# Shaping a minibinder against endonuclease NucS

The site on endonuclease NucS from Actinomycetota poses a mixed chemical problem. Its strands and loops place oily side chains beside charged ones and polar backbone groups, so a binder has to cover the oily surface without depriving the polar groups of partners. All structures and binding outcomes described here come from computation, and none has been measured in a laboratory.

Target sequence: MRLVLATCSVDYVGRLTAHLPTATRLLMVKADGSVLVHSDTGGYKPLMWMTPPCTTVELDGTWTVTNKGGEQIVITVEEVHSDSAHHLGTDPGLVKDGVEKHLQELLADRCEVLGAGWTLVQREYFTDIGPVDLLCRDDSGAHVLVEVKRHAEIDGVEQLTRYLQRVSTVLGDVKGVLAAQSFKPQAKVLAADRGITCVQLDYDALRGMDPHTPTLF

Starting binder, 66 residues: MMYHVTLRIINKKTGELLMRISGDIDEDTPAQAGRWFMMHISERFWLMWSEEEYDWLLAVRKLPGN

Predicted complex (target, then binder):
């Protein structure tokens, strides 16, 4: 990992051209040779990047980063404020957000949160396009597919829609529930249009109700 | 038809240019050129700029030729 804090301008040359006017930026060179140009604004991603296979040539305060396709990032450095190199070692990877998985586990143990008289049929009910988080029965005995999210967006509704289409030929009349801590308004609208029920979850309340957690009186 | 497409991202408060992206694009209509442009910039550049803070100025101009 190389980190360069520099006042620079940046030109991208390829199918499109782009220009970043002179400003102070963080230039990051990763172990694989990726080059990233970050500002201190605009969220979590770099303004521009080049990924391998690419080559970087530094000459007279100019970085020329060229990929296999001949695209270039040209960084014109006016001042270097810091230039450091770090060996980060092997990264174990992202430990996925355990809240969503834990929500799924809690609901599997307590389907009555979704409705009185509900029972679990199976966790990770496998379909030809992948596993559904939960298969339940409602109080009438009808099958219900449940997709669990921490934050439900359009993609969660689309995912559940695909599962419902695939299982209806096997399970017959099947209902869908999207259970989440929060919902984007657009996801609620789409779910309603598709007859999918949205159930809001309170993770902290569910954690306190976990039957596997010792209760203190 | 060839269209010159330009996107500028400008700080609303200061008027400062953050980024300019441009290209010459062969499509049938200005709208198609603009759509192609916007689809392909997301493959090369990250443009998650808040519209509360930044103006996105898209311009599409037909180039002389045919």
């Amino acid at each position: 990992m190389r980190l360069v804090l520099a006042t620079c301008s940046v030109d991208y040359v390829g199918r499109l051209t782009a220009h970043l006017p002179t400003a102070t930026r963080l230039l990051m060179v990763k172990a694989d040779g990726s080059v990233l140009v970050h500002s201190d604004t605009g969220g979590y991603k770099p303004l521009m990047w080049m990924t391998p296979p690419c080559t970087t040539v530094e000459l007279d305060g100019t970085w020329t980063v060229t990929n296999k396709g001949g695209e270039q990032i040209v960084i014109t450095v006016e001042e270097v404020h810091s230039d450091s190199a770090h060996h980060l070692g092997t990264d174990p990877g992202l430990v996925k957000d355990g809240v969503e998985k834990h929500l799924q586990e809690l609901l599997a143990d307590r389907c009555e949160v979704l409705g009185a008289g509900w029972t679990l049929v199976q966790r990770e009910y496998f379909t030809d396009i992948g596993p559904v988080d939960l298969l339940c029965r409602d109080d009438s005995g009808a099958h219900v597919l449940v997709e669990v999210k921490r934050h439900a967006e359009i993609d969660g509704v689309e995912q559940l829609t695909r599962y419902l289409q695939r299982v209806s030929t096997v399970l017959g009349d099947v209902k869908g529930v999207l259970a989440a801590q929060s919902f984007k308004p657009q996801a609620k609208v789409l779910a309603a249009d598709r007859g999918i029920t949205c159930v809001q979850l309170d993770y902290d309340a569910l954690r306190g109700m976990d039957p596997h957690t010792p209760t203190l009186f | 038809m060839m269209y010159h497409v330009t996107l500028r991202i400008i700080n609303k408060k200061t008027g400062e240019l953050l980024m300019r992206i441009s290209g010459d694009i062969d499509e049938d209509t200005p709208a198609q050129a603009g759509r192609w442009f916007m689809m392909h910039i997301s493959e090369r550049f990250w443009l998650m700029w808040s519209e509360e803070e930044y103006d996105w100025l898209l311009a599409v101009r037909k180039l002389p030729g045919n």

Each step edits the best design so far and is compared with it.

## The helix and the loop that follows it

Does F37M strengthen the binder's hold on the target? No, predicted binding stays roughly where it was. F37, in the binder's first helix, rests against target L16, which methionine only grazes. Binder M48 gains a contact with target G42, while binder M19 and I41 lose theirs with target L47 and L16. A flexible nonpolar chain seems an adequate substitute for the ring, but F37 stays.

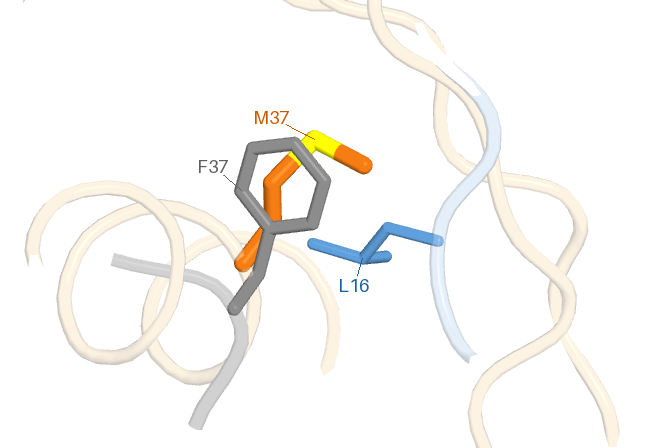
Binder edit F37M beside target L16, with the old side chain gray, the new one orange and target residues blue. These views use one predicted model apiece and draw its polar contacts as dashes; the text follows the consensus of the predictions, so the two can differ.

Is the variant with W36Q and F45I an improvement over the best design so far? No, it is predicted to bind less well. Binder W36, in the helix, lies against target R15, and binder F45, in the following loop, nestles among target Y12, A18 and M48. The variant cannot be placed reliably on the target, and this step alone cannot assign the loss to either edit. The pair is dropped.

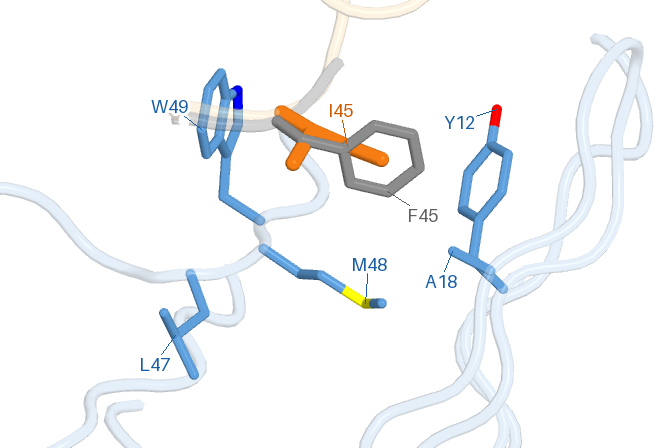
Binder edit F45I, laid onto the earlier design's pose, with target Y12, A18, L47, M48 and W49.

Is binding lower or higher after F45L? Lower, by prediction, so F45 stays. Leucine is nonpolar too, but it lacks the broad, flat ring that spans target Y12, A18 and M48. No dependable bound structure emerges, so the new contacts are unknown. The likely lesson is that this patch needs a particular size and shape as well as oiliness.

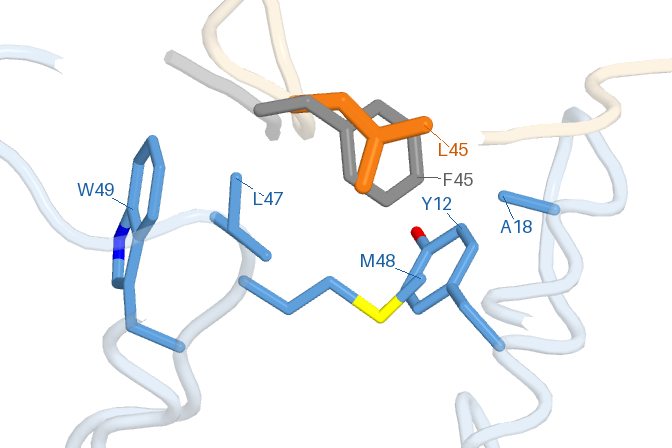
Binder edit F45L with target Y12, A18, L47, M48 and W49.

Suppose F45V is swapped in. Would that be an upgrade? No, it is a predicted downgrade and is set aside. Valine is shorter still and branches close to the backbone, so it probably cannot reach across target Y12, A18 and M48 as phenylalanine does. Again, the binder's placement is too uncertain to read contacts from.

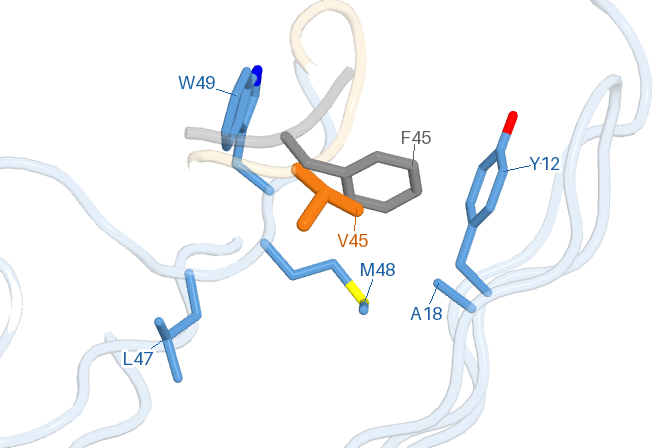
Binder edit F45V with target Y12, A18, L47, M48 and W49.

How does W36Q alone alter the way the binder recognises the target? Predicted recognition is essentially unchanged, and the edit is not kept. Glutamine gives up the tryptophan's contact with target R15 and finds no lasting partner. The binder shifts, and its H40 hydrogen-bonds to target R15 and leans on both R15 and L16. This may offset the contacts lost by binder M19, I41 and W46. The result points to F45I as the likely cause of the earlier pair's decline.

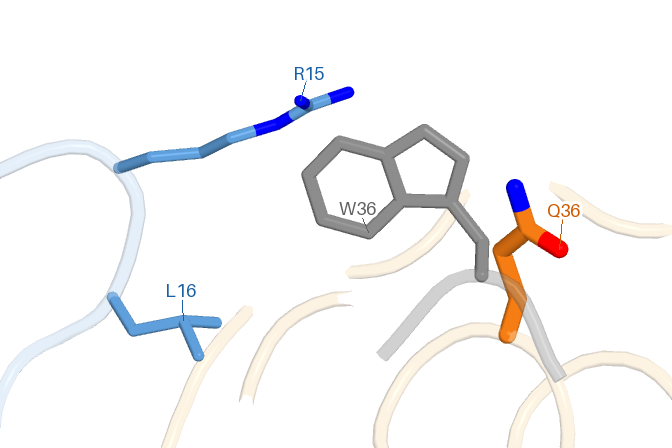
Binder edit W36Q near target R15 and L16.

Would W46G make the binder better? Probably, yes: predicted binding improves greatly, and the edit is carried forward. The tryptophan in this binder loop lies against target K45 and W49. Glycine instead forms backbone-to-backbone hydrogen bonds with target P46 and L47. With no side chain and unusual freedom to bend, it plausibly lets the two backbones come close enough to pair.

Nearby, binder R44 gains a hydrogen bond to target Y12, and binder M48 settles against target G43 and Y44. Binder M19, R20 and I41 lose some packing, apparently a small price for the closer fit of the loop.

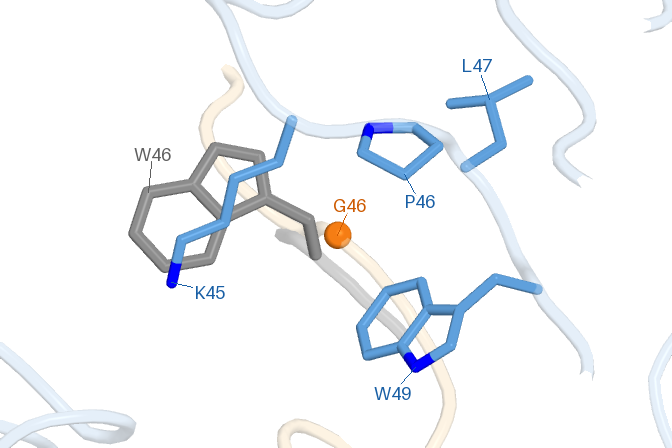
Binder edit W46G with target K45, P46, L47 and W49, the old binder laid onto the new pose.

## Around target L16 and the neighbouring strands

Does the combination of H40E and I41A strengthen the binder's hold? Yes, predicted binding is stronger, and both helix edits are kept. Binder H40 has no consistent partner, whereas E40 lies against target L16. Binder position 41 only brushes L16 with either side chain. The binder also gains a backbone hydrogen bond from S42 to target K45 and recovers its R20 contact with target H19, though its R44 lets go of target Y12 and its M48 of target G43.

A negative charge may suit the neighbourhood of target R15, and alanine favors a helix. Because the edits arrive together, neither can be given the credit.

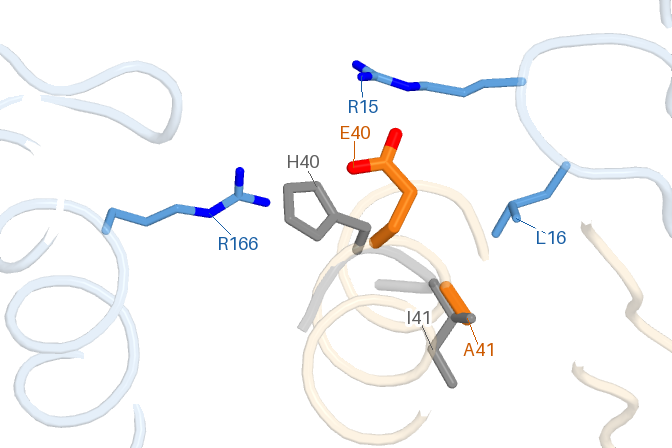
Binder edits H40E and I41A with target R15, L16 and R166, the old binder laid onto the new pose.

Is the F37R variant an improvement over the best design so far? No, it is a predicted setback, and F37 remains. Arginine still lies against target L16, but it brings a positive charge to a nonpolar contact next to the positive target R15, which may be the cost. Binder R44 and M48 gain contacts, while binder R20 loses its packing with target H19 and binder S42 its bond to target K45.

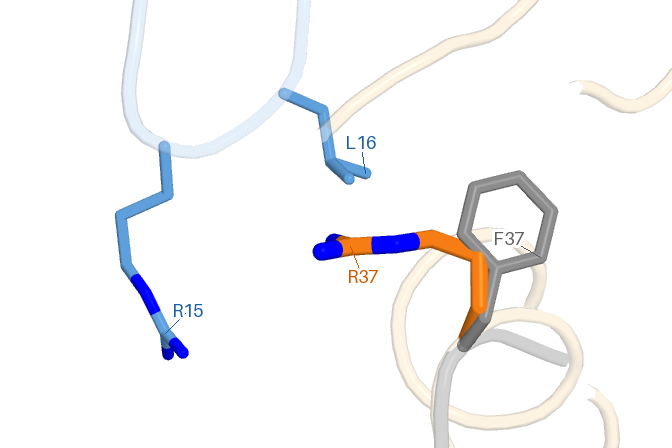
Binder edit F37R with target R15 and L16, the old binder laid onto the new pose.

Is binding lower or higher after F37L? Neither; it is computed to be essentially the same, so the edit is not adopted. Leucine takes over the ring's contact with target L16, and the other contacts hold. Alongside the methionine and arginine results, this suggests that binder position 37 prefers a nonpolar side chain, which need not be aromatic.

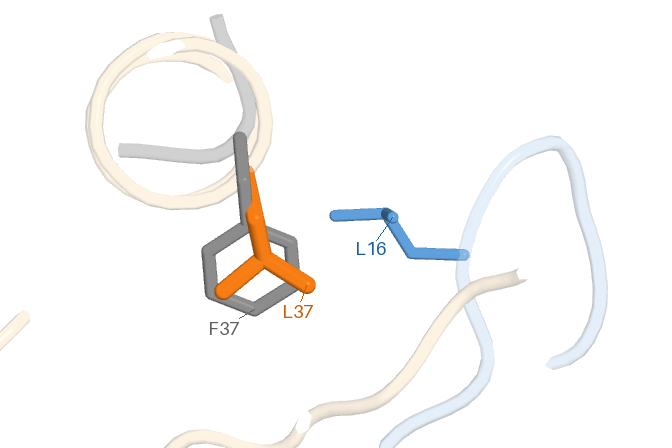
Binder edit F37L beside target L16.

Suppose F45V is swapped in now that the binder carries E40, A41 and G46. Would that be an upgrade? No, the prediction is a downgrade, and F45 is retained. Here phenylalanine touches target Y12, L16, A18 and M48, while valine reaches only M48. Binder R44 renews its contacts with target Y12, and binder M48 meets target Y44, but these apparently cannot make up for the missing ring.

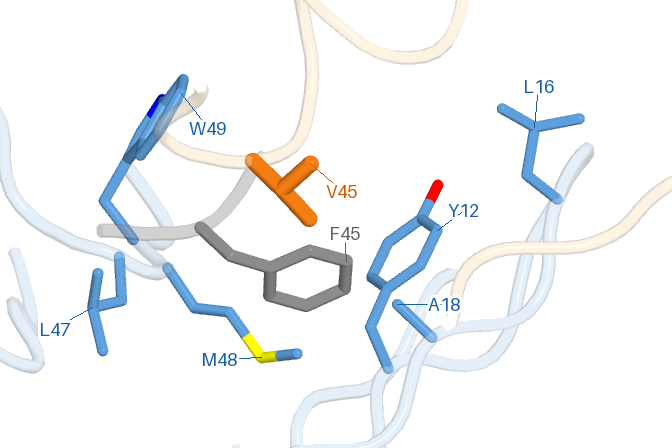
Binder edit F45V with target Y12, L16, A18, L47, M48 and W49.

How does S42W alter recognition of the target? Modelled recognition is about the same, and S42 stays. This binder helix residue makes a backbone hydrogen bond to target K45. With tryptophan the bond disappears and no persistent contact replaces it. The bond therefore seems dispensable, and the added bulk appears to find nothing useful to cover.

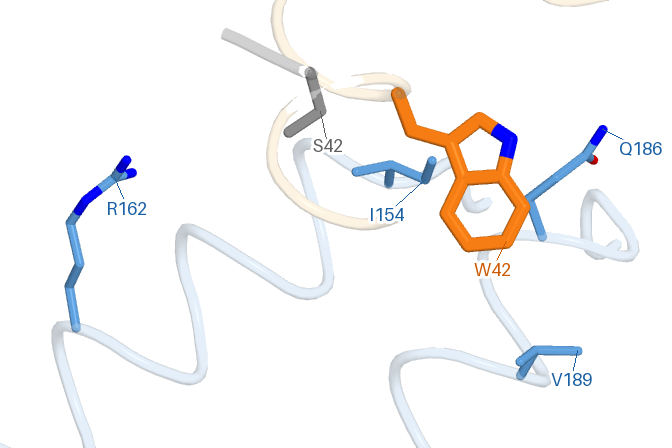
Binder edit S42W with target I154, R162, Q186 and V189.

Would I25M make the binder better? Probably not; predicted binding looks unchanged, and the edit is left out. I25, on the binder's second strand, skims target L16, and methionine skims target R15 instead. Binder R44 also picks up a contact with that arginine. Position 25 seems too peripheral for an exchange of nonpolar side chains to matter much.

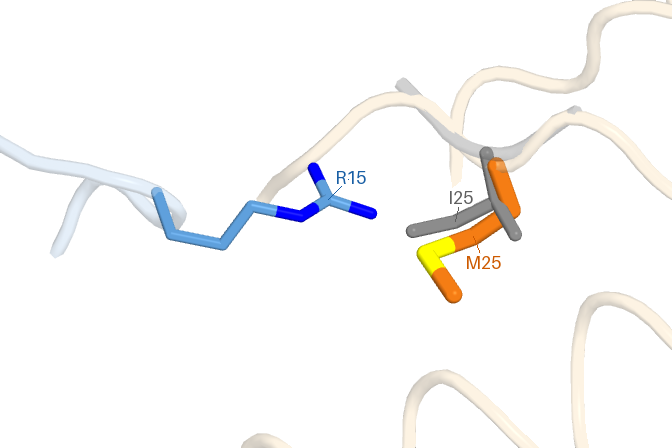
Binder edit I25M near target R15, the old binder laid onto the new pose.

Does A41V tighten the binder's grip? No, computed binding stays about level, so A41 remains. Valine adds bulk to the helix but, like alanine, makes only glancing contact with target L16. Binder M48 gains packing along target G43, Y44 and K45, while binder R20 and S42 lose contacts with target H19 and K45 respectively. These changes may simply cancel.

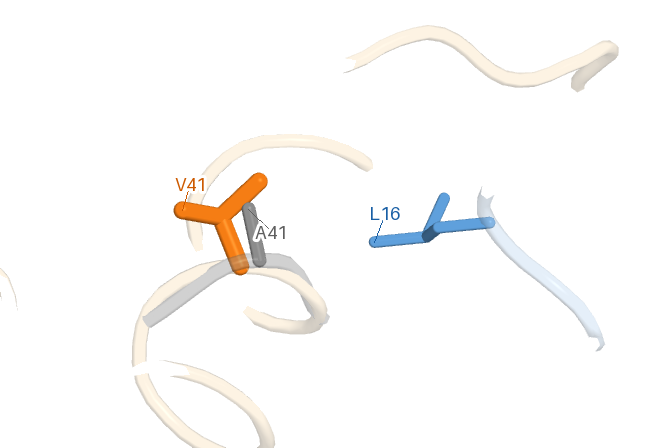
Binder edit A41V beside target L16.

## Target R15 and the loop from T41 to P46

Is the W36Q variant an improvement over the best design so far, with its altered helix and loop? Yes, it is a predicted improvement and is carried forward. Binder W36 rests against target R15, whereas glutamine has no stable contact of its own. The gains appear elsewhere: binder D24 forms a backbone hydrogen bond to target R15, and binder R44 again touches and hydrogen-bonds to target Y12. Binder E40 leaves target L16, and binder S42 loses its bond to target K45.

Removing the bulky ring may leave target R15 better placed among polar partners, including binder E40, with which it forms a salt bridge in this design. The same edit is neutral in the starting binder, so its value evidently depends on the surrounding sequence.

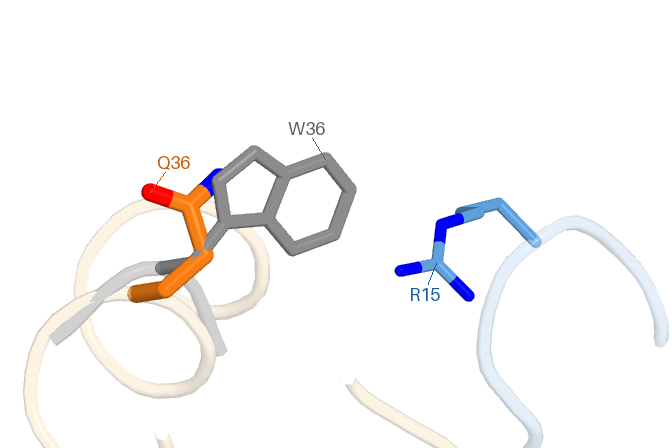
Binder edit W36Q near target R15.

Is binding lower or higher after M48V? Neither; the prediction hardly moves, and methionine stays. Binder M48, in the loop, stretches along target G43, Y44 and K45. The shorter valine sits against target G42 instead, and binder W49 loses its own contact with that glycine. This stretch of the target seems to accept more than one packing arrangement.

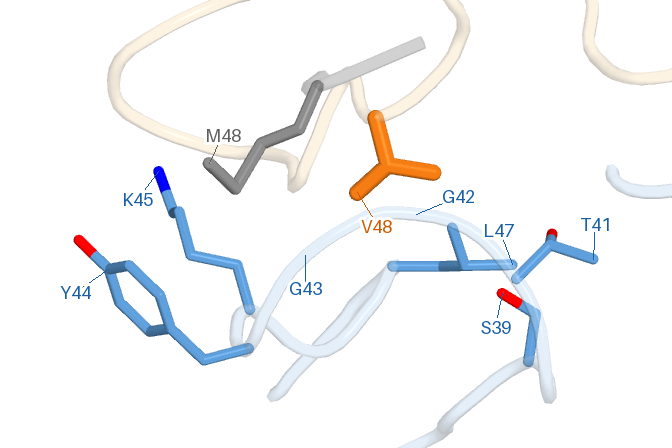
Binder edit M48V with target S39, T41, G42, G43, Y44, K45 and L47.

Suppose M48I is swapped in. Would that be an upgrade? No, it is predicted to be more of a wash and is not kept. Isoleucine trades methionine's contacts with target G43, Y44 and K45 for target G42 and L47, and binder W49 again parts from target G42. All the nonpolar side chains tried here perform alike, which suggests a loose requirement for shape.

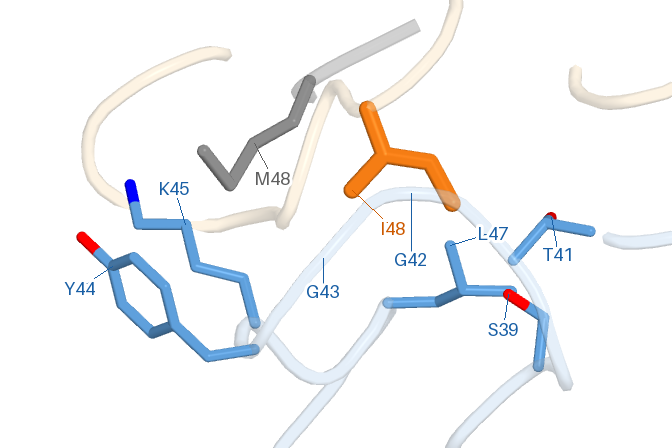
Binder edit M48I with target S39, T41, G42, G43, Y44, K45 and L47.

How does E40P alter the way the binder recognises the target? Predicted recognition worsens, so E40 is retained. Proline touches target L16 but cannot replace the salt bridge to target R15. Binder D24 also loses its bond to that arginine, and binder R44 its bond to the backbone of target W49. Proline lacks the backbone hydrogen that a helix relies on, so local distortion may add to the cost of the lost charge.

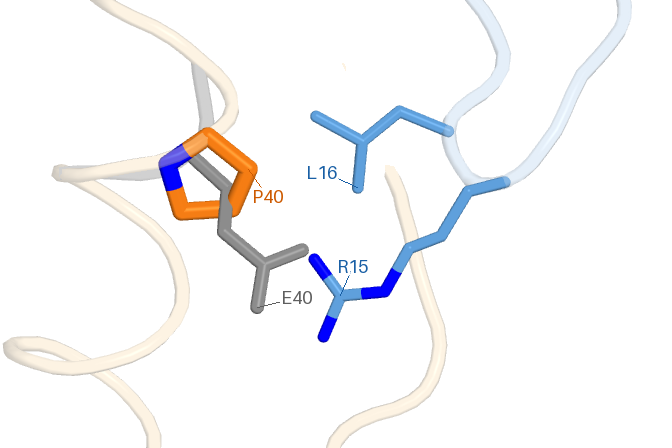
Binder edit E40P with target R15 and L16.

Would F45R make the binder better? Probably not; predicted binding looks far worse, and the edit is discarded. The ring's contacts with target Y12, L16, A18 and M48 vanish, and arginine merely brushes target W49. The binder shifts, its G46 loses the backbone bonds to target P46 and L47, and its R44 loses the bond to the backbone of target W49. A charge is probably too costly to bury in this oily patch, and the disruption seems to spread to its neighbours.

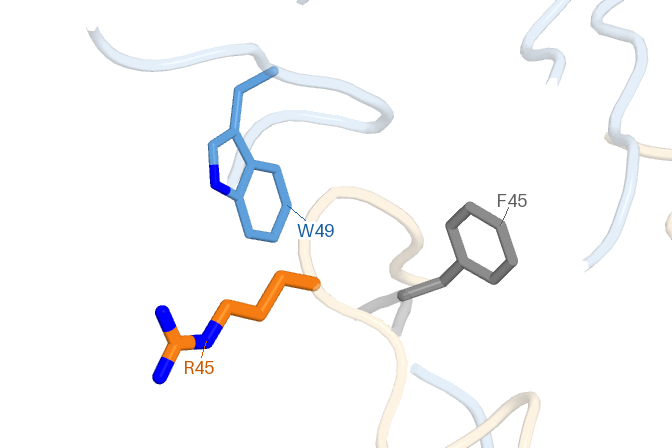
Binder edit F45R near target W49, the old binder laid onto the new pose.

## The interface as a whole

The best design overall carries W36Q, H40E, I41A and W46G. It is predicted to bind far better than the start, and its interface is modelled with confidence.

Its sequence: MMYHVTLRIINKKTGELLMRISGDIDEDTPAQAGRQFMMEASERFGLMWSEEEYDWLLAVRKLPGN

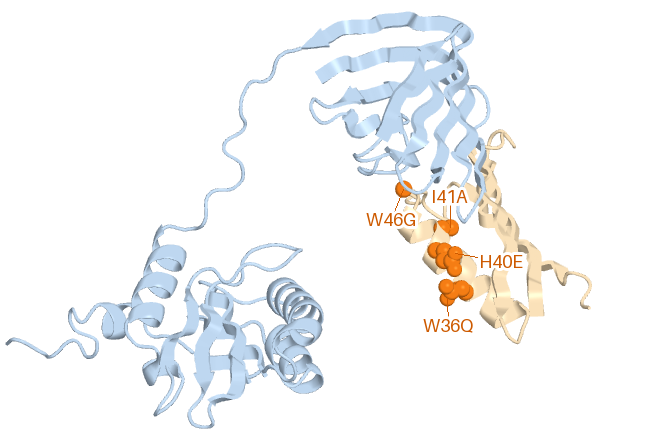
The whole final complex, with the target pale blue, the binder pale orange and the side chains that differ from the start as orange spheres.

The predictions favor a binder that pairs with the target's backbone in two places. Along the strand, binder R20 and S22 hydrogen-bond to target H19 and T17, while the nonpolar binder L17, M19 and I21 cover target P21, L20, L16 and A18. These binder positions go unedited, so their preferences are untested. In the loop, glycine is favored over tryptophan at binder position 46, where it pairs with target P46 and L47.

Among side chains, the clearest predicted need is phenylalanine at binder position 45, against target Y12, L16, A18 and M48. Nonpolar residues suit binder positions 37 and 48, with latitude in shape, and binder W49 covers target G42 and L47. The favored design also matches charges, binder E40 with target R15 and binder R44 with target E71, and in that setting prefers glutamine to tryptophan at binder position 36.

The predictions argue against smaller aliphatic residues or arginine at binder position 45, arginine at 37, and proline in the helix at 40.